The target is a phage protein from Cyclobacteriaceae, or possibly one domain of it: MISEKELKELKARLPYGYFKKTIEKSGMSERSVAYFFSGQSYNLDIHAAAIQVADEYEELKAVKLKRKNAVSHG

Its site is mostly helical, with a few loop residues. Our starting binder is a nanobody: QVQLQESGGGLVQPGGSLRLSCIASGRTINTFPLGWFRQVPGKERTFVSGINSSGGTTYYVNSVKGRFTISRDRAKNTVYLQMNSLKPEDTAVYYCAAQDGSSPKAYWGQGTQVTVSS

The two are predicted to dock like this:
Amino acid sequence: MISEKELKELKARLPYGYFKKTIEKSGMSERSVAYFFSGQSYNLDIHAAAIQVADEYEELKAVKLKRKNAVSHG
Amino acid sequence: QVQLQESGGGLVQPGGSLRLSCIASGRTINTFPLGWFRQVPGKERTFVSGINSSGGTTYYVNSVKGRFTISRDRAKNTVYLQMNSLKPEDTAVYYCAAQDGSSPKAYWGQGTQVTVSS
């Protein structure tokens, strides 16, 4: 389903507060989300939600980098 | 229970397009979360795209955003992956998956080969 390596790589992309955000986006219970991130179970909705949380964080970081670069040159 | 069969793979040049289909039989998958995964030989199967159980939200790994579109046809019990602007790094066996919310295991298809090469 999800490998230990893939799970580790996903967790490395996640922002502070990812656990609560994943609950909110997936609509799944706190226990189910905890089991997913511990590698004890797999759930496609939780996996997809976690990827979305990570993607939104990466987008936010990209916006901040562009703003930082613009200020540095301005 | 649920049997999944992928089709639509093939050889395509970079920049080309393919549409993958995944037909379910045995039971309807209309209320299941659905996904596409891919696997390169020697590497682990990785997530590509998903659609949640209600069908209202779609998800994509960053490397395919803007190029791939997941969709479903509830009448045909089928999920699709439209793949545009294909790149050599998209070369893989593509698997569809459906997960009954009452089961810890997902149903998987047998996979369809996609090869992107000049």

Numbering runs sequentially along each chain, following no antibody scheme. Structures and binding changes alike are computed predictions, and none is measured.

At the start, binder Pro33, Phe37 and Gln99 gather around the target's hydrophobic Leu44, while binder Phe47 and Tyr59 lie along the helix that follows.

Q: With Pro33Val and Ala97Met, does the binder become less sticky?

A: Yes, it is predicted to be less sticky. Binder Pro33 in CDR1 rests against target Leu44 and Asp45, and Ala97 in CDR3 grazes Leu44. Bulkier methionine might crowd this spot, but the mutant cannot be placed reliably.

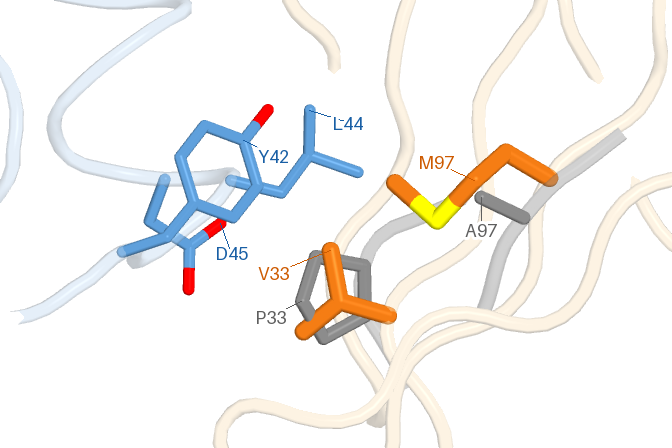
Pro33Val and Ala97Met by target Tyr42, Leu44 and Asp45, with old side chains gray, new ones orange and target residues blue. Only one of the repeated predictions is pictured each time, with dashes for its possible hydrogen bonds; some don't hold up in repeat predictions, and the text doesn't count them.

Q: Is the Pro33Asn, Pro104Gly mutant a stronger binder?

A: No, it is modelled as weaker. Both prolines go, one against target Leu44 and Asp45, the other brushing Tyr42. Looser loops may be the cost, though the new contacts are uncertain.

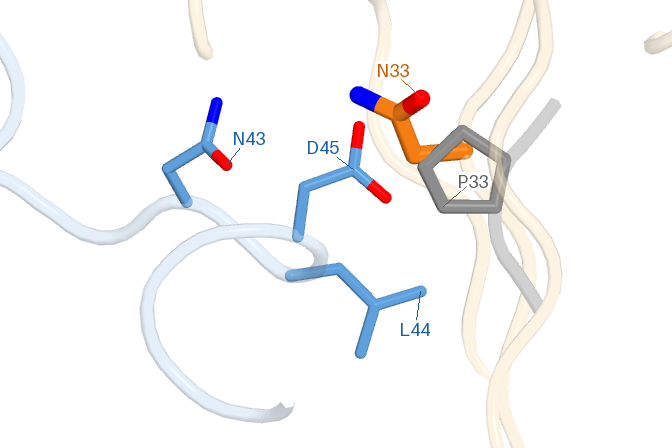
Pro33Asn by target Asn43, Leu44 and Asp45.

Q: What's the verdict on Asn52Leu with Gln99Lys?

A: Unfavourable, with weaker predicted binding. Binder Asn52 hardly reaches target Asp45, but Gln99 hydrogen-bonds to the backbone of target Tyr42 and Leu44. An amide both donates and accepts hydrogen bonds, whereas lysine only donates, which may be why no clear pose emerges.

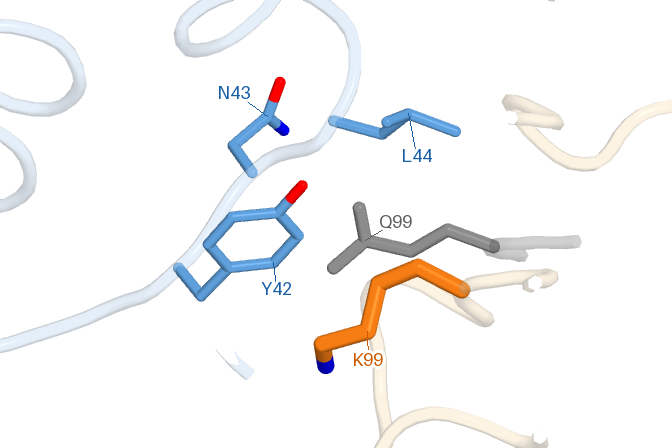
Gln99Lys by target Tyr42, Asn43 and Leu44.

Q: Do Leu34Ala and Ala106Leu make the binder less sticky?

A: No, it is predicted to be far stickier. Binder Ala106 only skims target Met1, while leucine reaches Tyr42 and Leu44, plausibly covering hydrophobic surface. Position 34 stays marginal, and binder Asn62 gains hydrogen bonding to target Asp55. We cannot divide the credit, and both swaps enter the best design so far.

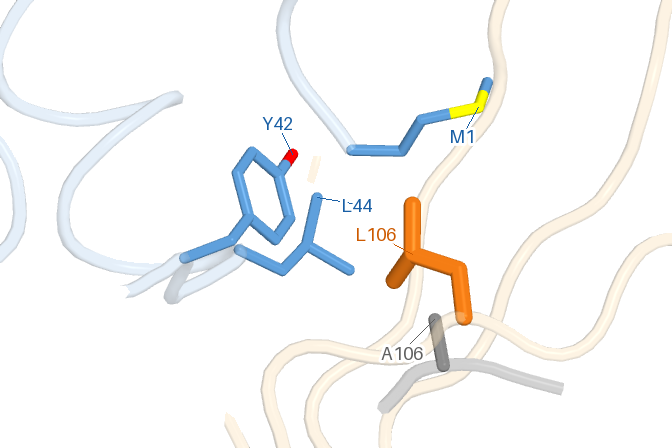
Ala106Leu by target Met1, Tyr42 and Leu44.

Q: Is the Ala34Phe, Thr57Tyr mutant stronger?

A: No, it is expected to bind about as well, so neither swap stays. Binder position 34 still just grazes target Leu44, while position 57 goes from brushing Lys25 to leaning on Gln52. The pose shifts: binder Phe37 gains packing and Tyr59 loses its hydrogen bond to target Lys25, perhaps an even trade.

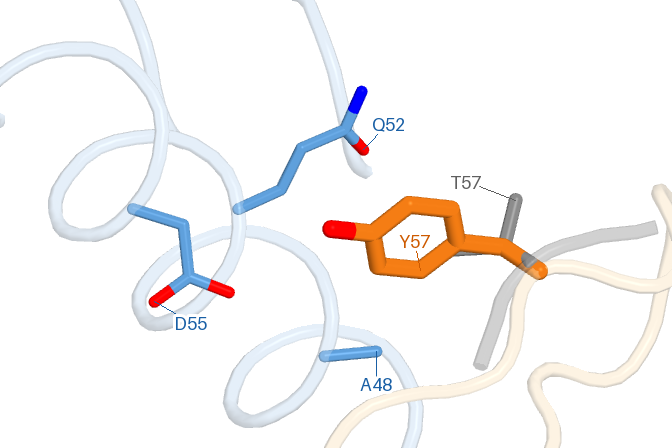
Thr57Tyr by target Ala48, Gln52 and Asp55, with the old binder overlaid on the new pose.

Q: How do Ser53Gly and Pro104Gly fare?

A: Favourably: predicted binding improves, and this becomes the best design so far. Binder position 53 has no lasting contact before or after, and position 104 gives up light touches on target Met1, Ser41 and Tyr42. Some packing elsewhere goes too, so the contacts don't explain the gain.

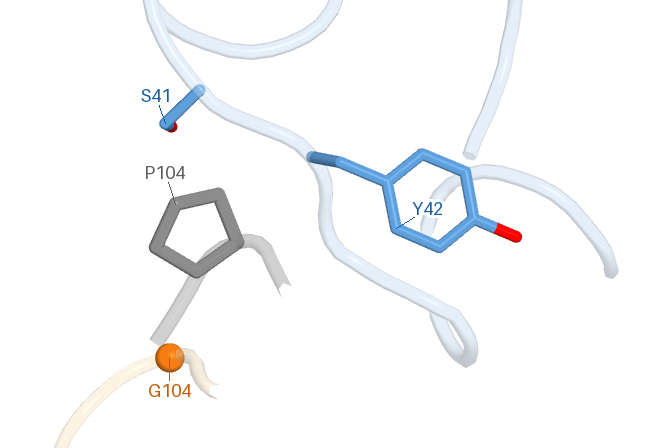
Pro104Gly by target Ser41 and Tyr42.

Q: With Ile51Val and Tyr59Leu, does the grip loosen?

A: Yes, greatly, in the prediction. Binder Tyr59 in CDR2 lies on target Ala48, Ala49 and Gln52 and hydrogen-bonds to the backbone of Lys25. Leucine, shorter and without a hydroxyl, loses that bond and the Ala49 contact. Binder position 51 loses only a faint touch on target Asp45.

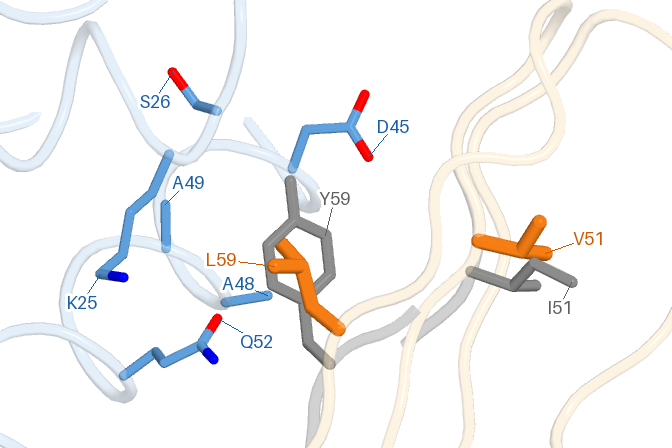
Tyr59Leu and Ile51Val by target Lys25, Asp45, Ala48, Ala49 and Gln52.

Q: Do Pro33Lys and Gln99Tyr make a stronger binder?

A: No, a far weaker one is predicted, with no dependable pose. Lysine might seem a good partner for target Asp45, where the proline rests. But the mutant also trades the amide that bonds to the target's backbone for a bulky ring, and either swap could be responsible.

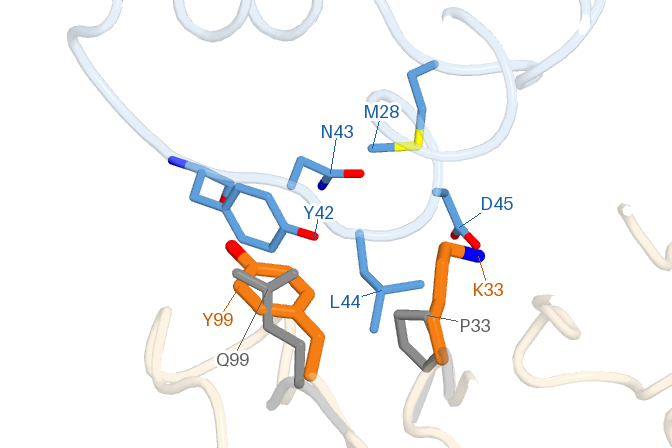
Gln99Tyr and Pro33Lys, overlaid on the earlier pose, by target Tyr42, Leu44 and Asp45.

Q: What's the verdict on Asn52Phe with Gly53Ser?

A: Unfavourable, with much weaker computed binding. Binder Asn52 merely brushes target Asp45, whereas phenylalanine covers Ala48 and Ala49, and the restored serine hydrogen-bonds to Asp45. Yet binder Tyr59 loses its hold on target Lys25 and Ala49, suggesting that the rings compete for space.

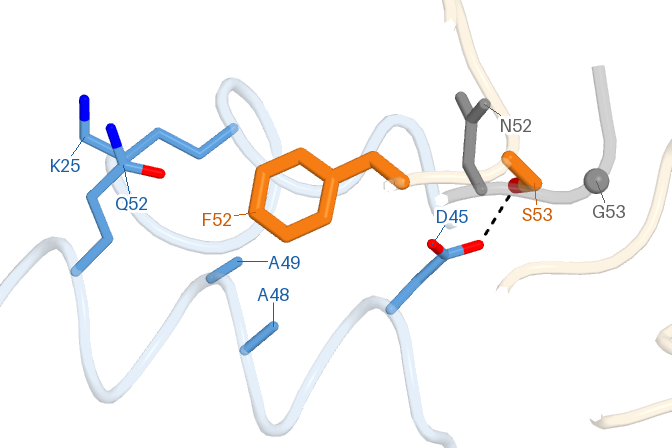
Asn52Phe and Gly53Ser by target Lys25, Asp45, Ala48 and Ala49.

Q: Is the binder less sticky with Gly35Asn and Tyr59Asp?

A: Yes, it is predicted to be far less sticky, and its placement is unclear. Aspartate would put a charge where the ring covers target Ala48 and Ala49, and asparagine adds bulk where glycine skims Leu44. Both plausibly suit these nonpolar spots poorly.

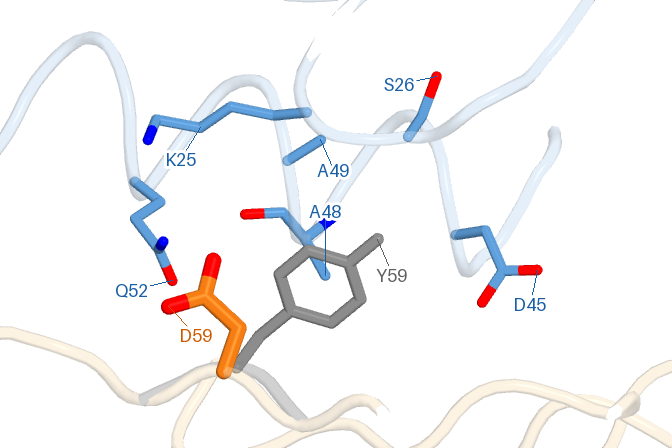
Tyr59Asp, overlaid on the earlier pose, by target Lys25, Ala48, Ala49 and Gln52.

Q: Is the Tyr59Phe, Leu106Asn mutant stronger?

A: No, it is modelled as far weaker, without a trustworthy pose. Phenylalanine keeps the ring but has no hydroxyl to offer target Lys25. Meanwhile, polar asparagine replaces a leucine lying against target Met1 and Tyr42, so we cannot blame the hydroxyl alone.

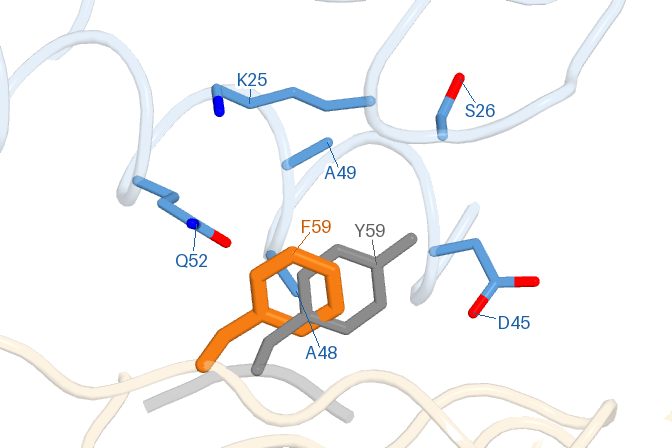
Tyr59Phe by target Lys25, Ala48, Ala49 and Gln52.

Q: How should we judge Ala34Gly with Tyr59His?

A: Unfavourably: predicted binding falls steeply. Histidine keeps tyrosine's packing partners but hydrogen-bonds to target Gln52 instead of Lys25, perhaps for lack of reach. Glycine, like alanine, scarcely meets target Leu44, though it could loosen the binder's fold.

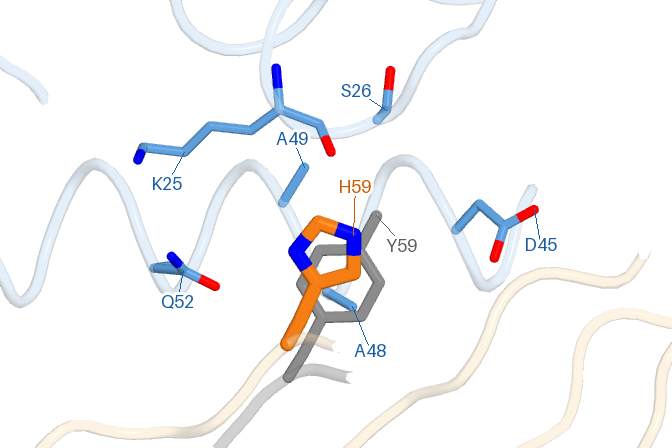
Tyr59His by target Lys25, Ala48, Ala49 and Gln52.

Q: With Pro33Ser and Gly56Asp, does the binder become less sticky?

A: No, it is computed to be stickier, and both swaps join the best design so far. Where proline only rests on target Asp45, serine hydrogen-bonds to it and also sits against Leu44. A small hydroxyl suits a carboxylate, so serine is the likelier contributor. Binder position 56 makes no lasting contact either way, though it could act indirectly.

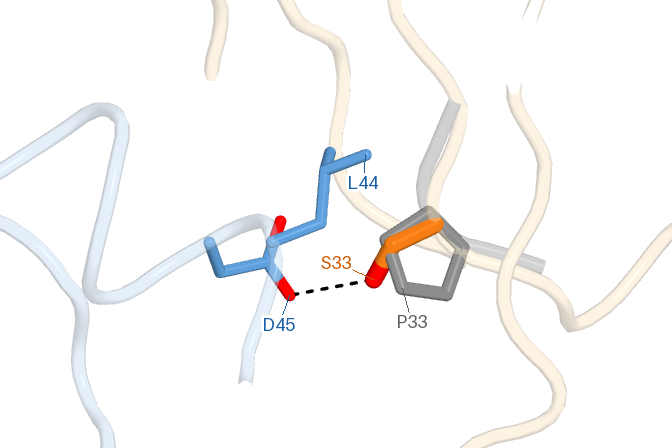
Pro33Ser by target Leu44 and Asp45.

Q: Is the Ala34Val, Gln99His mutant a stronger binder?

A: No, it is predicted to be weaker. Histidine lies against target Asn43 and Leu44 but lacks glutamine's bonds to the backbone, and packing seems a poor replacement. Valine remains peripheral, and binder Tyr59 and Tyr60 lose contacts with target Gln52.

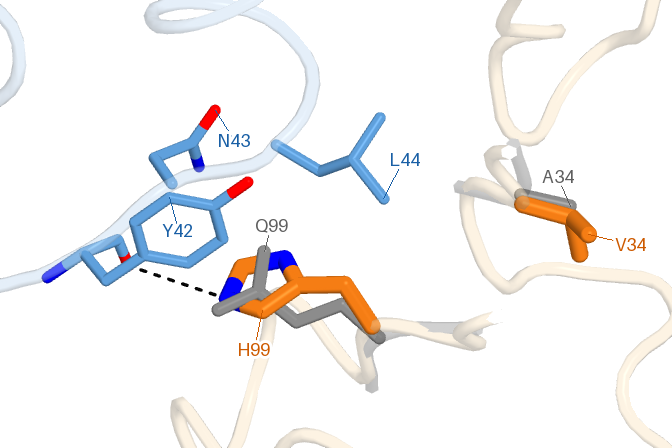
Gln99His and Ala34Val by target Tyr42, Asn43 and Leu44.

Q: What's the verdict on Ala97Trp with Gln99Thr?

A: Unfavourable, with far weaker modelled binding. Tryptophan presses on target Tyr42 and Leu44, where alanine hardly reaches, and threonine meets Tyr42 without glutamine's hydrogen bonds. The binder shifts, possibly pushed by the large ring, and its Ser33 and Tyr59 lose their bonds to target Asp45 and Lys25.

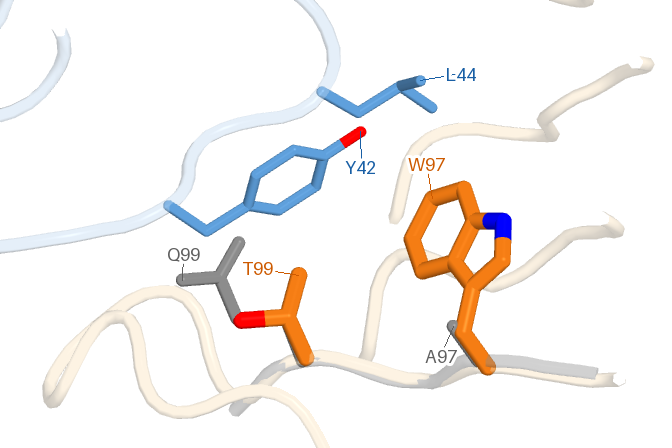
Gln99Thr and Ala97Trp by target Tyr42 and Leu44, with the old binder overlaid on the new pose.

Q: Do Ser33Lys and Tyr59His leave the binder less sticky?

A: Yes, it is expected to be much less sticky. Lysine touches target Asp45, but no salt bridge replaces serine's hydrogen bond, and the Leu44 contact goes. Histidine again bonds to target Gln52 in place of Lys25, and here loses Ala49 too.

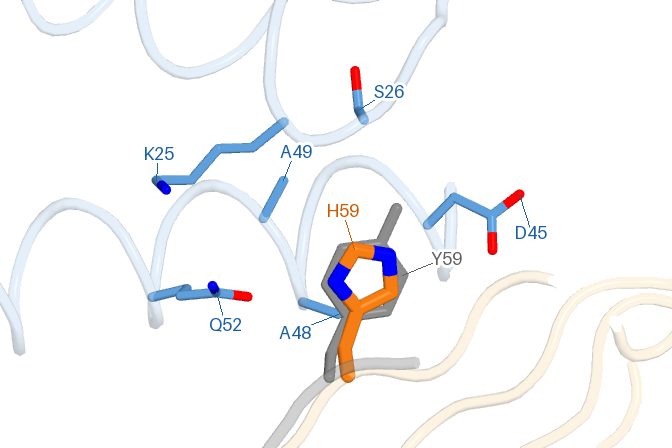
Tyr59His by target Lys25, Ala48, Ala49 and Gln52.

Q: Is the Ser33Asn, Gln99Ile mutant stronger?

A: No, it is predicted to be far weaker, with no reliable structure to inspect. Isoleucine's side chain cannot hydrogen-bond to target Tyr42 or Leu44, and asparagine may fit beside Asp45 less neatly than serine.

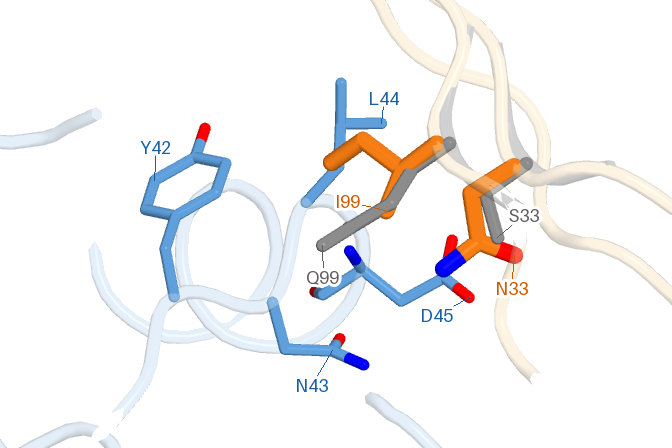
Gln99Ile and Ser33Asn, overlaid on the earlier pose, by target Tyr42, Leu44 and Asp45.

Q: How do Ala34Leu and Gln99Ile fare?

A: Unfavourably, with weaker predicted binding. Leucine only grazes target Leu44, as alanine does, and isoleucine exchanges glutamine's hydrogen bonds for packing against Tyr42. The pose moves and binder Ser33 and Tyr59 lose their hydrogen bonds, suggesting that Gln99 helps align the interface.

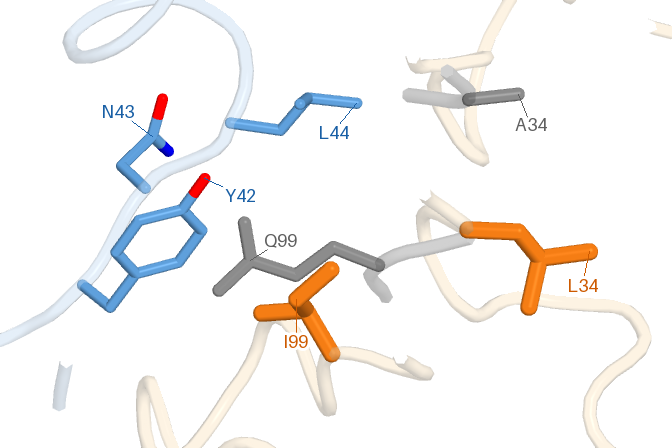
Gln99Ile and Ala34Leu by target Tyr42, Asn43 and Leu44.

The best design overall carries Pro33Ser, Leu34Ala, Ser53Gly, Gly56Asp, Pro104Gly and Ala106Leu. Its interface is confidently modelled, and it is predicted to bind far better than the start: QVQLQESGGGLVQPGGSLRLSCIASGRTINTFSAGWFRQVPGKERTFVSGINGSGDTTYYVNSVKGRFTISRDRAKNTVYLQMNSLKPEDTAVYYCAAQDGSSGKLYWGQGTQVTVSS

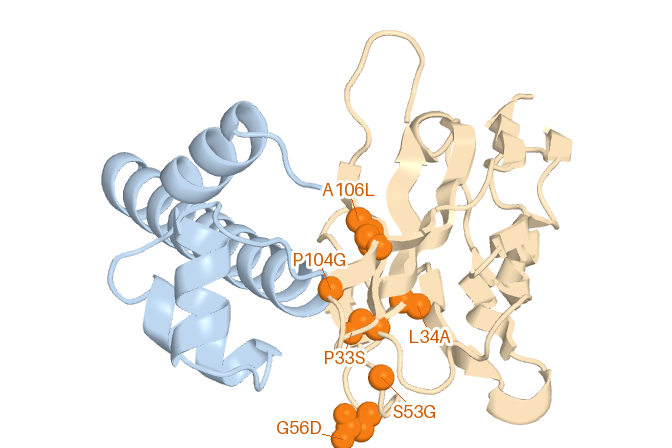
The final complex, with the target pale blue, the binder pale orange and side chains that differ from the start as orange spheres.

So what does this target want? The predictions favour hydrophobic packing held in place by well-aimed hydrogen bonds. On the binder, that means tyrosine at 59, covering target Ala48, Ala49 and Gln52 while reaching the Lys25 backbone, and glutamine at 99 for the backbone of target Tyr42 and Leu44. It also means a small hydroxyl at 33 for target Asp45, and leucine at 106 against target Tyr42. The binder's framework contributes too: Phe37 covers target Leu44, Phe47 covers Ala48 and Ile51, Asn62 bonds to Asp55 and Glu59, and Glu44 pairs with Lys5.

The predictions argue against replacing binder Tyr59 or Gln99, putting lysine at 33, or adding large rings at 52 or 97, where new packing comes with lost hydrogen bonds. Because every mutant carries a pair of swaps, each of these preferences remains an inference.